# Single-residue changes in a nanobody against a bacterial MmcQ/YjbR family protein

The target was a bacterial DNA-binding protein of the MmcQ/YjbR family: MPLSFADVREMALALPGVGEGTSYGTPALKLGKKMLARLKEDGETLVIKLGFDERDMLMEAAPESFFITEHYRAYPYVLVRLAHVHPPTLRRLIEQAWREAAPKRLLQAFEGRGSASPKAGAAPLRRSRVRRPCAG

The starting binder was a nanobody (VHH) of 117 residues: QVQLVESGGGLVQSGDSLRLSCTASGRISDVGHAGWYRQAPGKRRELVADITSSGRTNYADSVKGRFTISRDNTKDTVYLQMNSLKPEDTAVYYCNAYDLSEKKLYWGKGTQVTVSS

Predicted structure:
């Protein structure tokens, strides 16, 4: 099933602080004033922030999904054909763009949701016996 | 404020070589991408070559095998070695560089290269 911008929106809005707006007259997903991704005028191509080396590697590995135009050559973005891209790959790229844009407090909130208590080692010993130390 | 400055341009004969340099006049803390472009009279500016911080290069077909882009990270300088020059290479050559920290693309003012037959 080809992806649409609605799928991109769902992936991005699940991340802390991400909102929807416009850039260059088309829908965009932003963290504050920082653009993470936007839909191109054709309604089928996503522009997403990505480092120069990573985009080159993606374009070599999956040219049917990833490309640039000359306009983007000197800027750290990649163009994504939503109809062809592997959905888990796109989800990872959206999260990566968010992580690079997010201030420390948002990163900590996000990692805290997925981060269980780091004291898992002694947890079994405490679960039953720490209930009520009434006897002790 | 950062200013890119090109040097090494001039008037040469067909078949000659030139080496262009592009150096920042101020601080660029992290260059992720740099490139050379050229604009001939009556034509649009076109990419000649570019290079990333990891050293990956790309060249326009018209210059492959004759031009070499390189960078010196210790001097924040990008070079364009131009061999076997042709009259068709006559243009103003511009460099650019993207600063990853400032998230800004800088352009130089250009240097003229003129190749006579």
């Amino acid at each position: 099933m080809p992806l649409s911008f609605a799928d991109v929106r769902e992936m991005a809005l699940a991340l802390p602080g991400v909102g929807e707006g416009t850039s260059y007259g088309t829908p965009a997903l932003k963290l504050g004033k920082k653009m993470l991704a936007r839909l191109k005028e054709d309604g089928e191509t996503l522009v997403i922030k990505l480092g120069f080396d990573e985009r080159d590697m993606l374009m070599e590995a999956a040219p049917e999904s990833f490309f640039i135009t000359e306009h983007y050559r000197a800027y750290p973005y990649v163009l994504v054909r939503l109809a062809h891209v592997h959905p888990p790959t796109l989800r990872r790229l959206i999260e990566q763009a968010w992580r690079e844009a997010a201030p420390k407090r948002l990163l900590q909130a996000f990692e805290g949701r997925g981060s269980a208590s780091p004291k898992a080692g002694a947890a079994p010993l405490r679960r039953s016996r720490v209930r009520r130390p009434c006897a002790g | 404020q950062v200013q890119l400055v090109e040097s090494g341009g001039g008037l040469v004969q067909s078949g000659d070589s030139l080496r262009l340099s592009c150096t920042a006049s101020g601080r660029i803390s992290d260059v992720g991408h740099a490139g050379w472009y050229r604009q001939a009279p009556g034509k649009r500016r076109e990419l000649v070559a570019d290079i990333t911080s990891s050293g990956r290069t790309n060249y326009a077909d018209s210059v492959k095998g004759r031009f070499t882009i390189s960078r010196d990270n210790t001097k924040d300088t990008v070079y364009l070695q131009m061999n076997s020059l042709k009259p068709e290479d006559t243009a103003v050559y511009y460099c650019n560089a993207y600063d990853l920290s400032e998230k800004k693309l800088y352009w130089g003012k250009g240097t003229q290269v003129t190749v006579s037959s």

Residues are numbered sequentially along each chain, without an antibody numbering scheme. All structures and binding effects described here were inferred by computation, and none was observed experimentally.

The site combined a largely nonpolar patch (target F52, A74, Y75 and P76) with an acidic stretch of helix (target D53, D56 and E60). In the starting model, binder H33 in CDR1 and Y98 and L105 in CDR3 covered the patch, while T52, S54 and R56 in CDR2 met the acidic residues. Target R73 lay against binder framework residue L47 and paired with binder D50, and target K34 and K49 lay near CDR3.

## Round 1: Y98→M

Evaluated against the target, Y98→M gave a large loss in predicted affinity. In the starting design, this CDR3 tyrosine rested against target F52, Y75 and P76, whereas the methionine variant could not be placed with confidence. A flexible chain, although hydrophobic, was probably a poor substitute for a flat ring among these cyclic side chains. The starting design remained the running best.

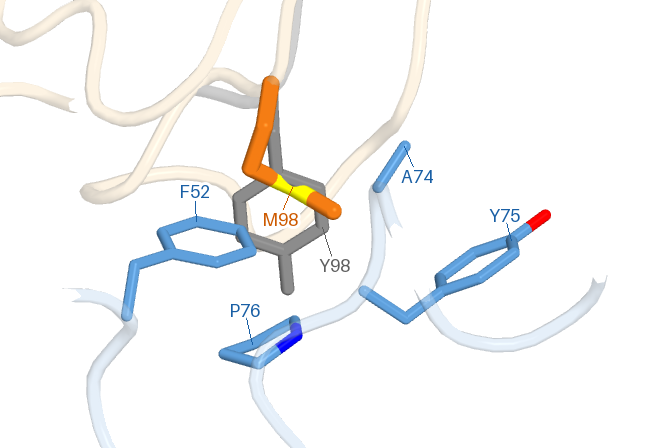
Y98→M beside target F52, A74, Y75 and P76, with the old side chain in gray, the new one in orange and the target residues in blue. Each close-up shows one of several predicted models, with close polar atoms joined by dashes; the discussion ignores those that don't recur across predictions.

## Round 2: D50→Y

The prediction flagged D50→Y as a severe loss of affinity, and it was discarded. The CDR2 aspartate had formed a salt bridge with target R73, and no reliable complex emerged with tyrosine. Either the missing negative charge or the added bulk could have been responsible.

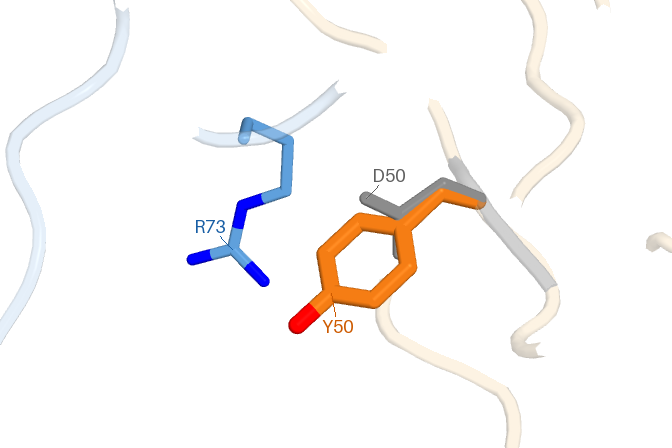
D50→Y beside target R73.

## Round 3: H33→Y

With H33→Y introduced, the computed affinity rose. Histidine in this CDR1 position had lain against target F52 and A74; tyrosine kept those contacts and also reached target R73. The larger ring presumably covered more of the surface, and the change was carried into the running best.

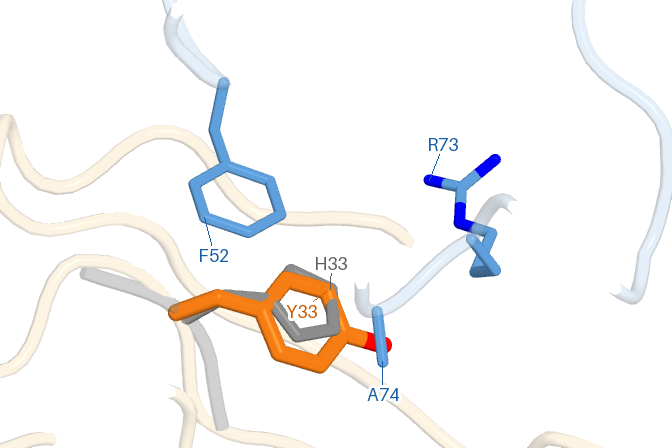
H33→Y with target F52, R73 and A74.

## Round 4: L100→Y

The L100→Y variant showed better predicted binding. Whereas the CDR3 leucine had only grazed target F52, tyrosine settled against target G51, F52 and P76 and hydrogen-bonded to the F52 backbone. Binder S53 in CDR2 also gained a hydrogen bond to target D53, suggesting that the benefit extended beyond one loop. The running best now carried both Y33 and Y100.

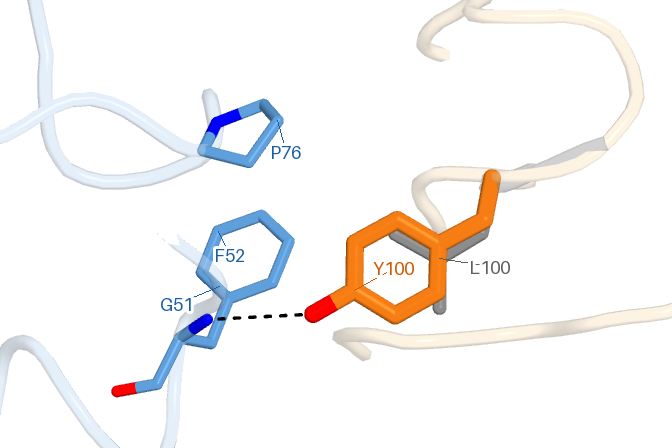
L100→Y with target G51, F52 and P76.

## Round 5: Y100→F

On assessment, Y100→F was predicted to underperform the running best. Phenylalanine still lay against target F52 and P76, but lacked the backbone hydrogen bond and the contact with target G51. Because the two side chains differ only by a hydroxyl, that group appeared to contribute something the ring alone could not. Tyrosine was retained.

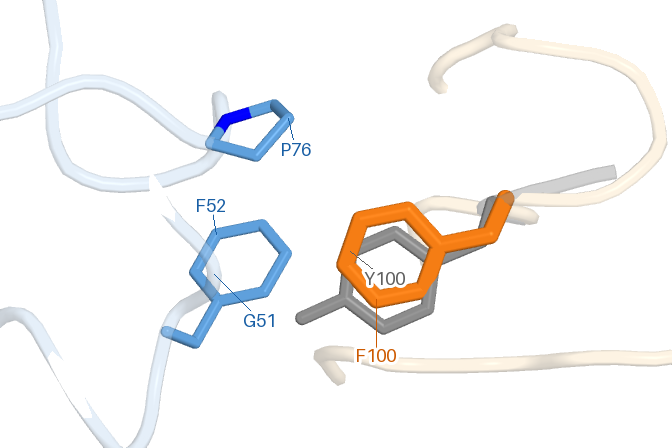
Y100→F with target G51, F52 and P76.

## Round 6: S54→D

Turning to S54→D, the change greatly weakened modelled binding and was not kept. This CDR2 serine had hydrogen-bonded to target D53 through both backbone and side chain, but the variant had no dependable binding mode. Aspartate removed a hydroxyl donor and would have set one carboxylate beside another, a likely source of repulsion.

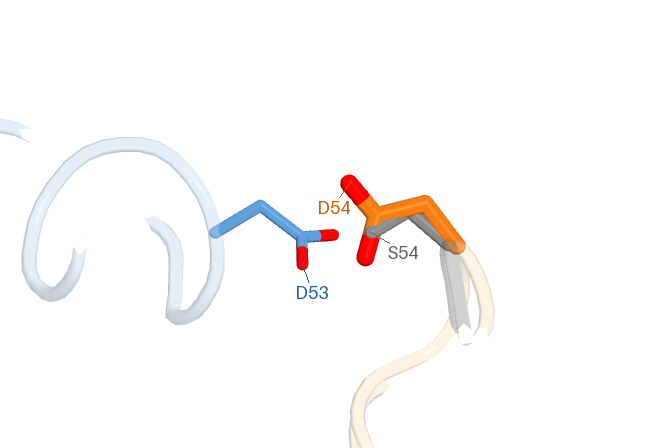
S54→D beside target D53.

## Round 7: Y98→H

Against the target, Y98→H registered a steep loss in computed affinity, so tyrosine stayed. Its packing against target F52, Y75 and P76 gave way to an uncertain placement of the binder. Aromaticity alone seemed insufficient here, perhaps because histidine is smaller and more polar.

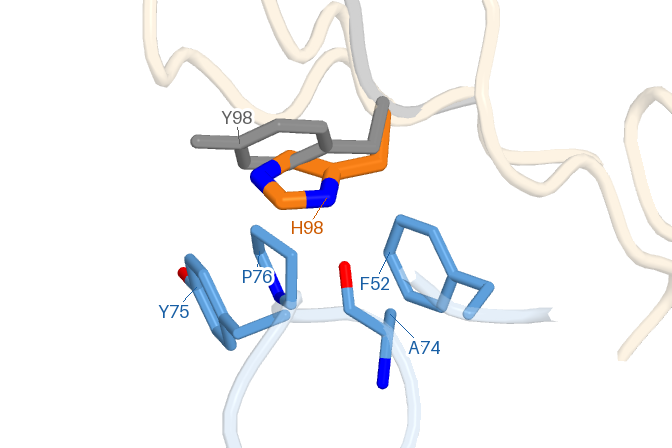
Y98→H near target F52, A74, Y75 and P76.

## Round 8: N96→L

N96→L was marked by a large predicted drop in affinity and was set aside. The asparagine, at the base of CDR3, had only brushed target A74. With leucine, the binder adopted a different orientation, in which this residue just reached target A61. Such marginal contacts did not explain the size of the loss.

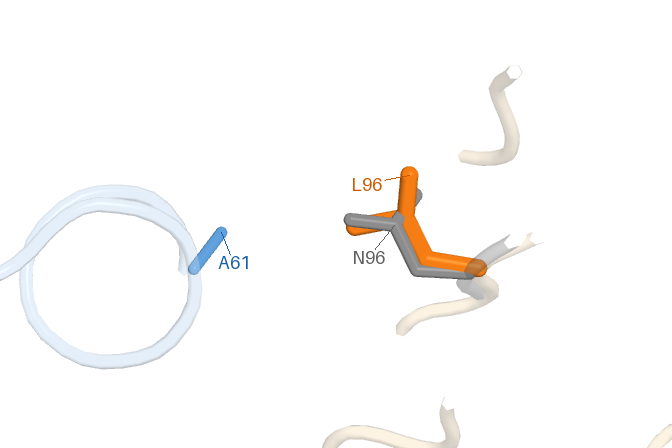
N96→L with target A61.

## Round 9: Y98→V

When Y98→V was introduced, predicted affinity fell far below that of the running best. The complex could no longer be modelled reliably. Short and branched at the β-carbon, valine probably could not span target F52, Y75 and P76 as tyrosine had.

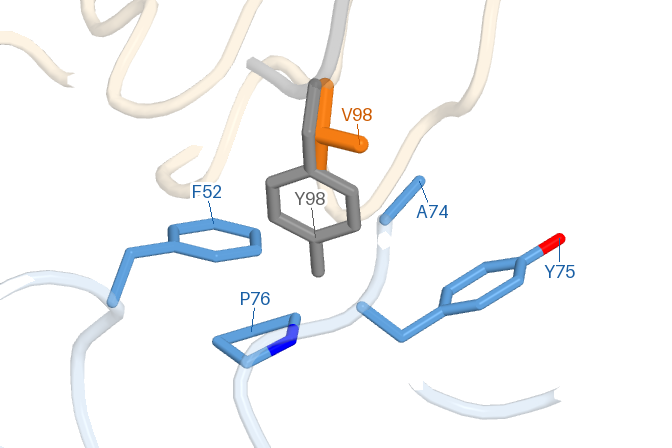
Y98→V near target F52, A74, Y75 and P76.

## Round 10: Y100→R

The Y100→R variant displayed much poorer computed binding and was dropped. Arginine found no stable partner, forfeiting the tyrosine's contacts with target G51, F52 and P76. The hydrogen bonds to target D53 from binder S53 and from the S54 backbone also disappeared. As in round 4, tyrosine here appeared to help seat CDR2.

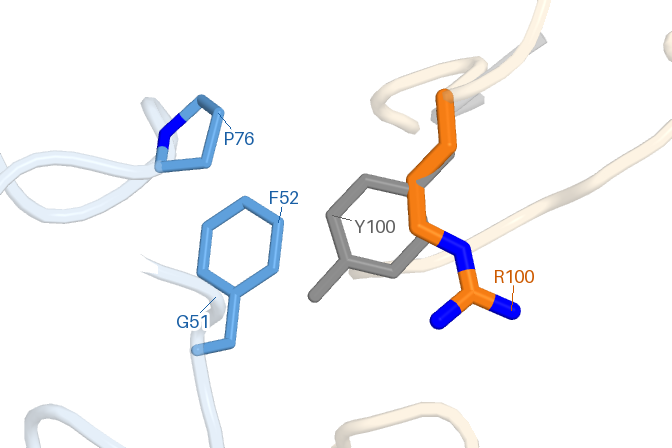
Y100→R with target G51, F52 and P76.

## Round 11: Y98→E

Once assessed, Y98→E trailed the running best by a wide margin in predicted binding. No credible bound arrangement was found. Glutamate removed the ring that had met target F52, Y75 and P76, and burying its charge against them would probably have been costly.

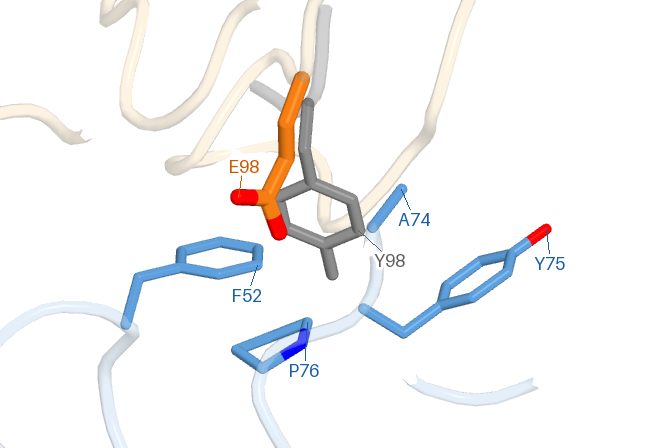
Y98→E near target F52, A74, Y75 and P76.

## Round 12: L105→I

As for L105→I, it severely impaired predicted binding and was not adopted. The CDR3 leucine had rested on target A74 and Y75, yet its isomer left the binder without a well-defined position. Since the two are alike in size and hydrophobicity, branching closer to the backbone may have disturbed the fit or the loop conformation.

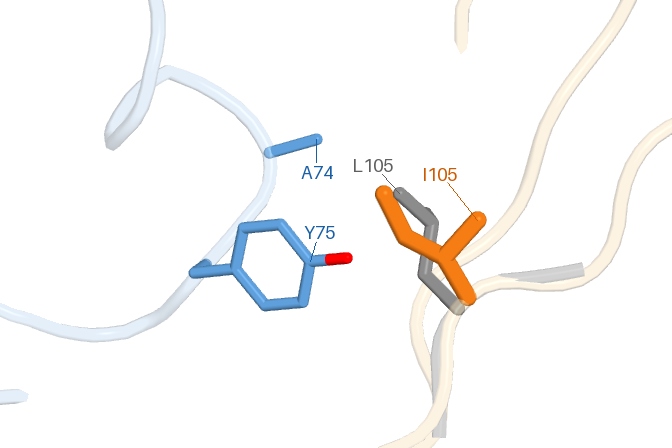
L105→I beside target A74 and Y75.

## Round 13: T52→A

Modelled against the target, T52→A lost affinity. The CDR2 threonine had packed against target F52 and hydrogen-bonded to target D53, whereas alanine only skimmed these residues and target D56. Binder R56 also lost its packing against D53. Threonine, which was kept, seemed suited to this boundary between nonpolar and acidic surfaces because it offers both a methyl and a hydroxyl.

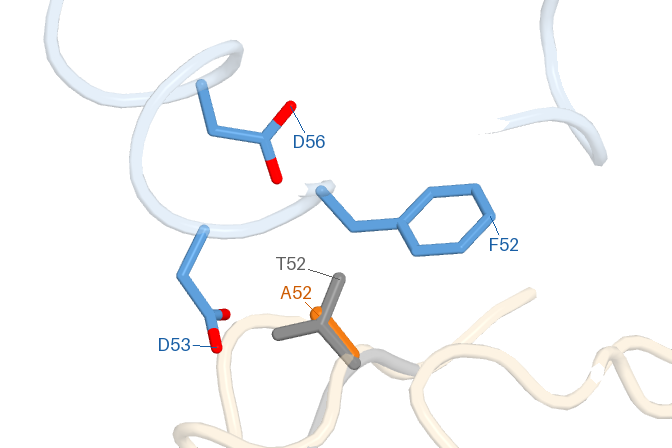
T52→A with target F52, D53 and D56.

## Round 14: L105→V

For L105→V, the calculation signalled a major loss of affinity, and leucine was retained. The binder shifted to another orientation, with valine lying against target D53, E54 and M57 and making a backbone hydrogen bond to D53. These contacts apparently did not compensate for leaving target A74 and Y75. Like isoleucine, valine is β-branched, consistent with a requirement for leucine's shape.

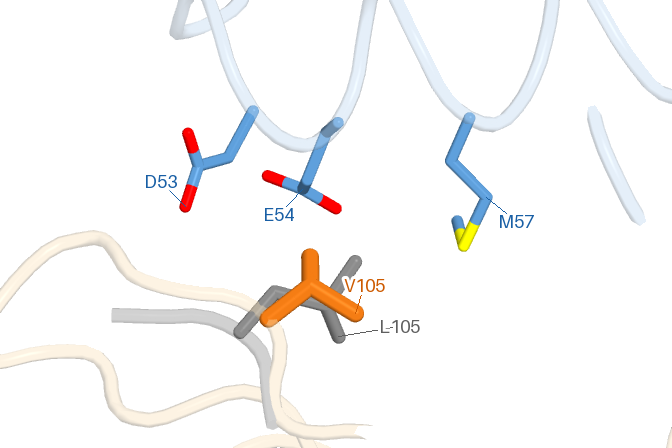
L105→V with target D53, E54 and M57.

## Round 15: Y33→V

With Y33→V in place, expected affinity dropped sharply, leaving the running best unchanged. Tyrosine had covered target F52, R73 and A74, but valine yielded no trustworthy complex. As histidine had also supported a defined interface, this CDR1 position seemed to need the reach and flat face of a ring.

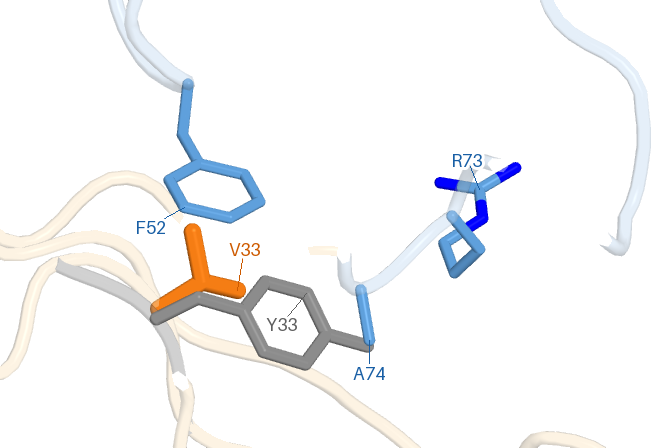
Y33→V with target F52, R73 and A74.

## Round 16: R56→K

The R56→K variant showed far weaker predicted binding and was rejected. The CDR2 arginine had lain along target D53 and D56 and formed salt bridges with target D56 and E60; with lysine, the binder's placement became doubtful. Charge was conserved, so arginine's longer reach and broad guanidinium group probably mattered for engaging these carboxylates together.

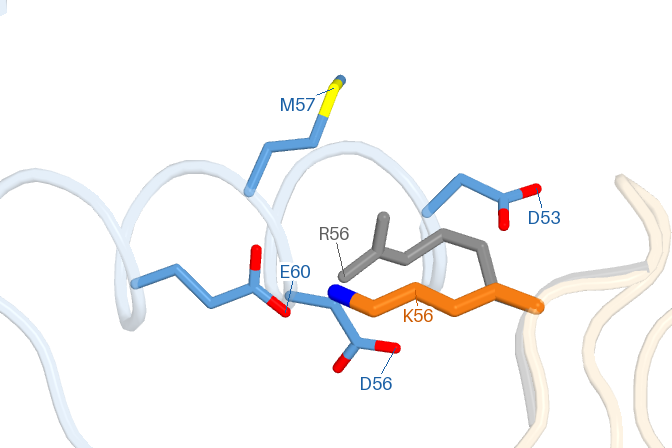
R56→K with target D53, D56, M57 and E60.

## Round 17: K103→L

On evaluation, K103→L was predicted to perform much like the running best. The CDR3 lysine had sat near the like charges of target K34 and K49, while leucine made only glancing contact with K49. Removing the apparent repulsion brought no clear benefit, possibly because flexible lysines can move apart and be screened by solvent. The change was not carried forward.

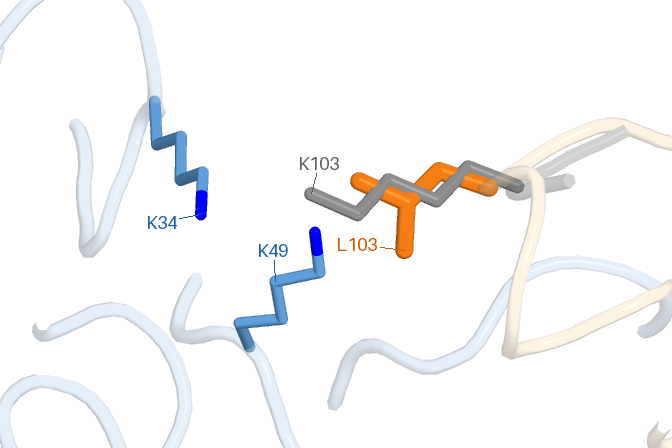
K103→L beside target K34 and K49.

## The final design and the preferences of the site

The best design overall combined H33→Y and L100→Y: QVQLVESGGGLVQSGDSLRLSCTASGRISDVGYAGWYRQAPGKRRELVADITSSGRTNYADSVKGRFTISRDNTKDTVYLQMNSLKPEDTAVYYCNAYDYSEKKLYWGKGTQVTVSS

It was predicted to bind far better than the starting nanobody, and its interface was modelled with confidence.

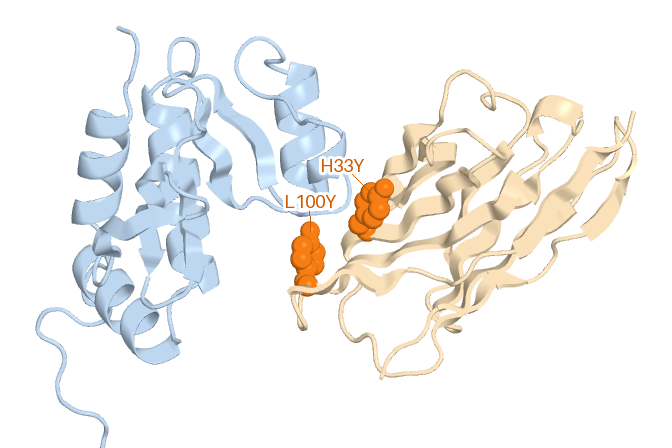
The whole final complex, with the target in pale blue, the binder in pale orange and the changed side chains, Y33 and Y100, as orange spheres.

The predictions favored tyrosines at binder positions 33, 98 and 100, gathered around target F52. Y33 extended the packing to target R73, Y98 tolerated none of the replacements tried, and Y100 combined ring contacts with a hydrogen bond to the target backbone. Leucine at binder position 105 completed the cover over target A74 and Y75. In CDR2, the models favored small hydroxyl-bearing residues at positions 52 to 54 facing target D53, arginine at 56 for target D56 and E60, and aspartate at 50 for target R73, although position 53 was never varied.

The predictions argued against non-aromatic replacements for the three tyrosines, β-branched residues at binder position 105, leucine at 96 and a negative charge facing target D53. Removing the charge at binder position 103 made little difference. At the main contacts, however, even conservative exchanges of tyrosine for phenylalanine, leucine for isoleucine or arginine for lysine lowered predicted affinity, suggesting that this site demands particular shapes and hydrogen-bonding groups as well as matching charge and hydrophobicity.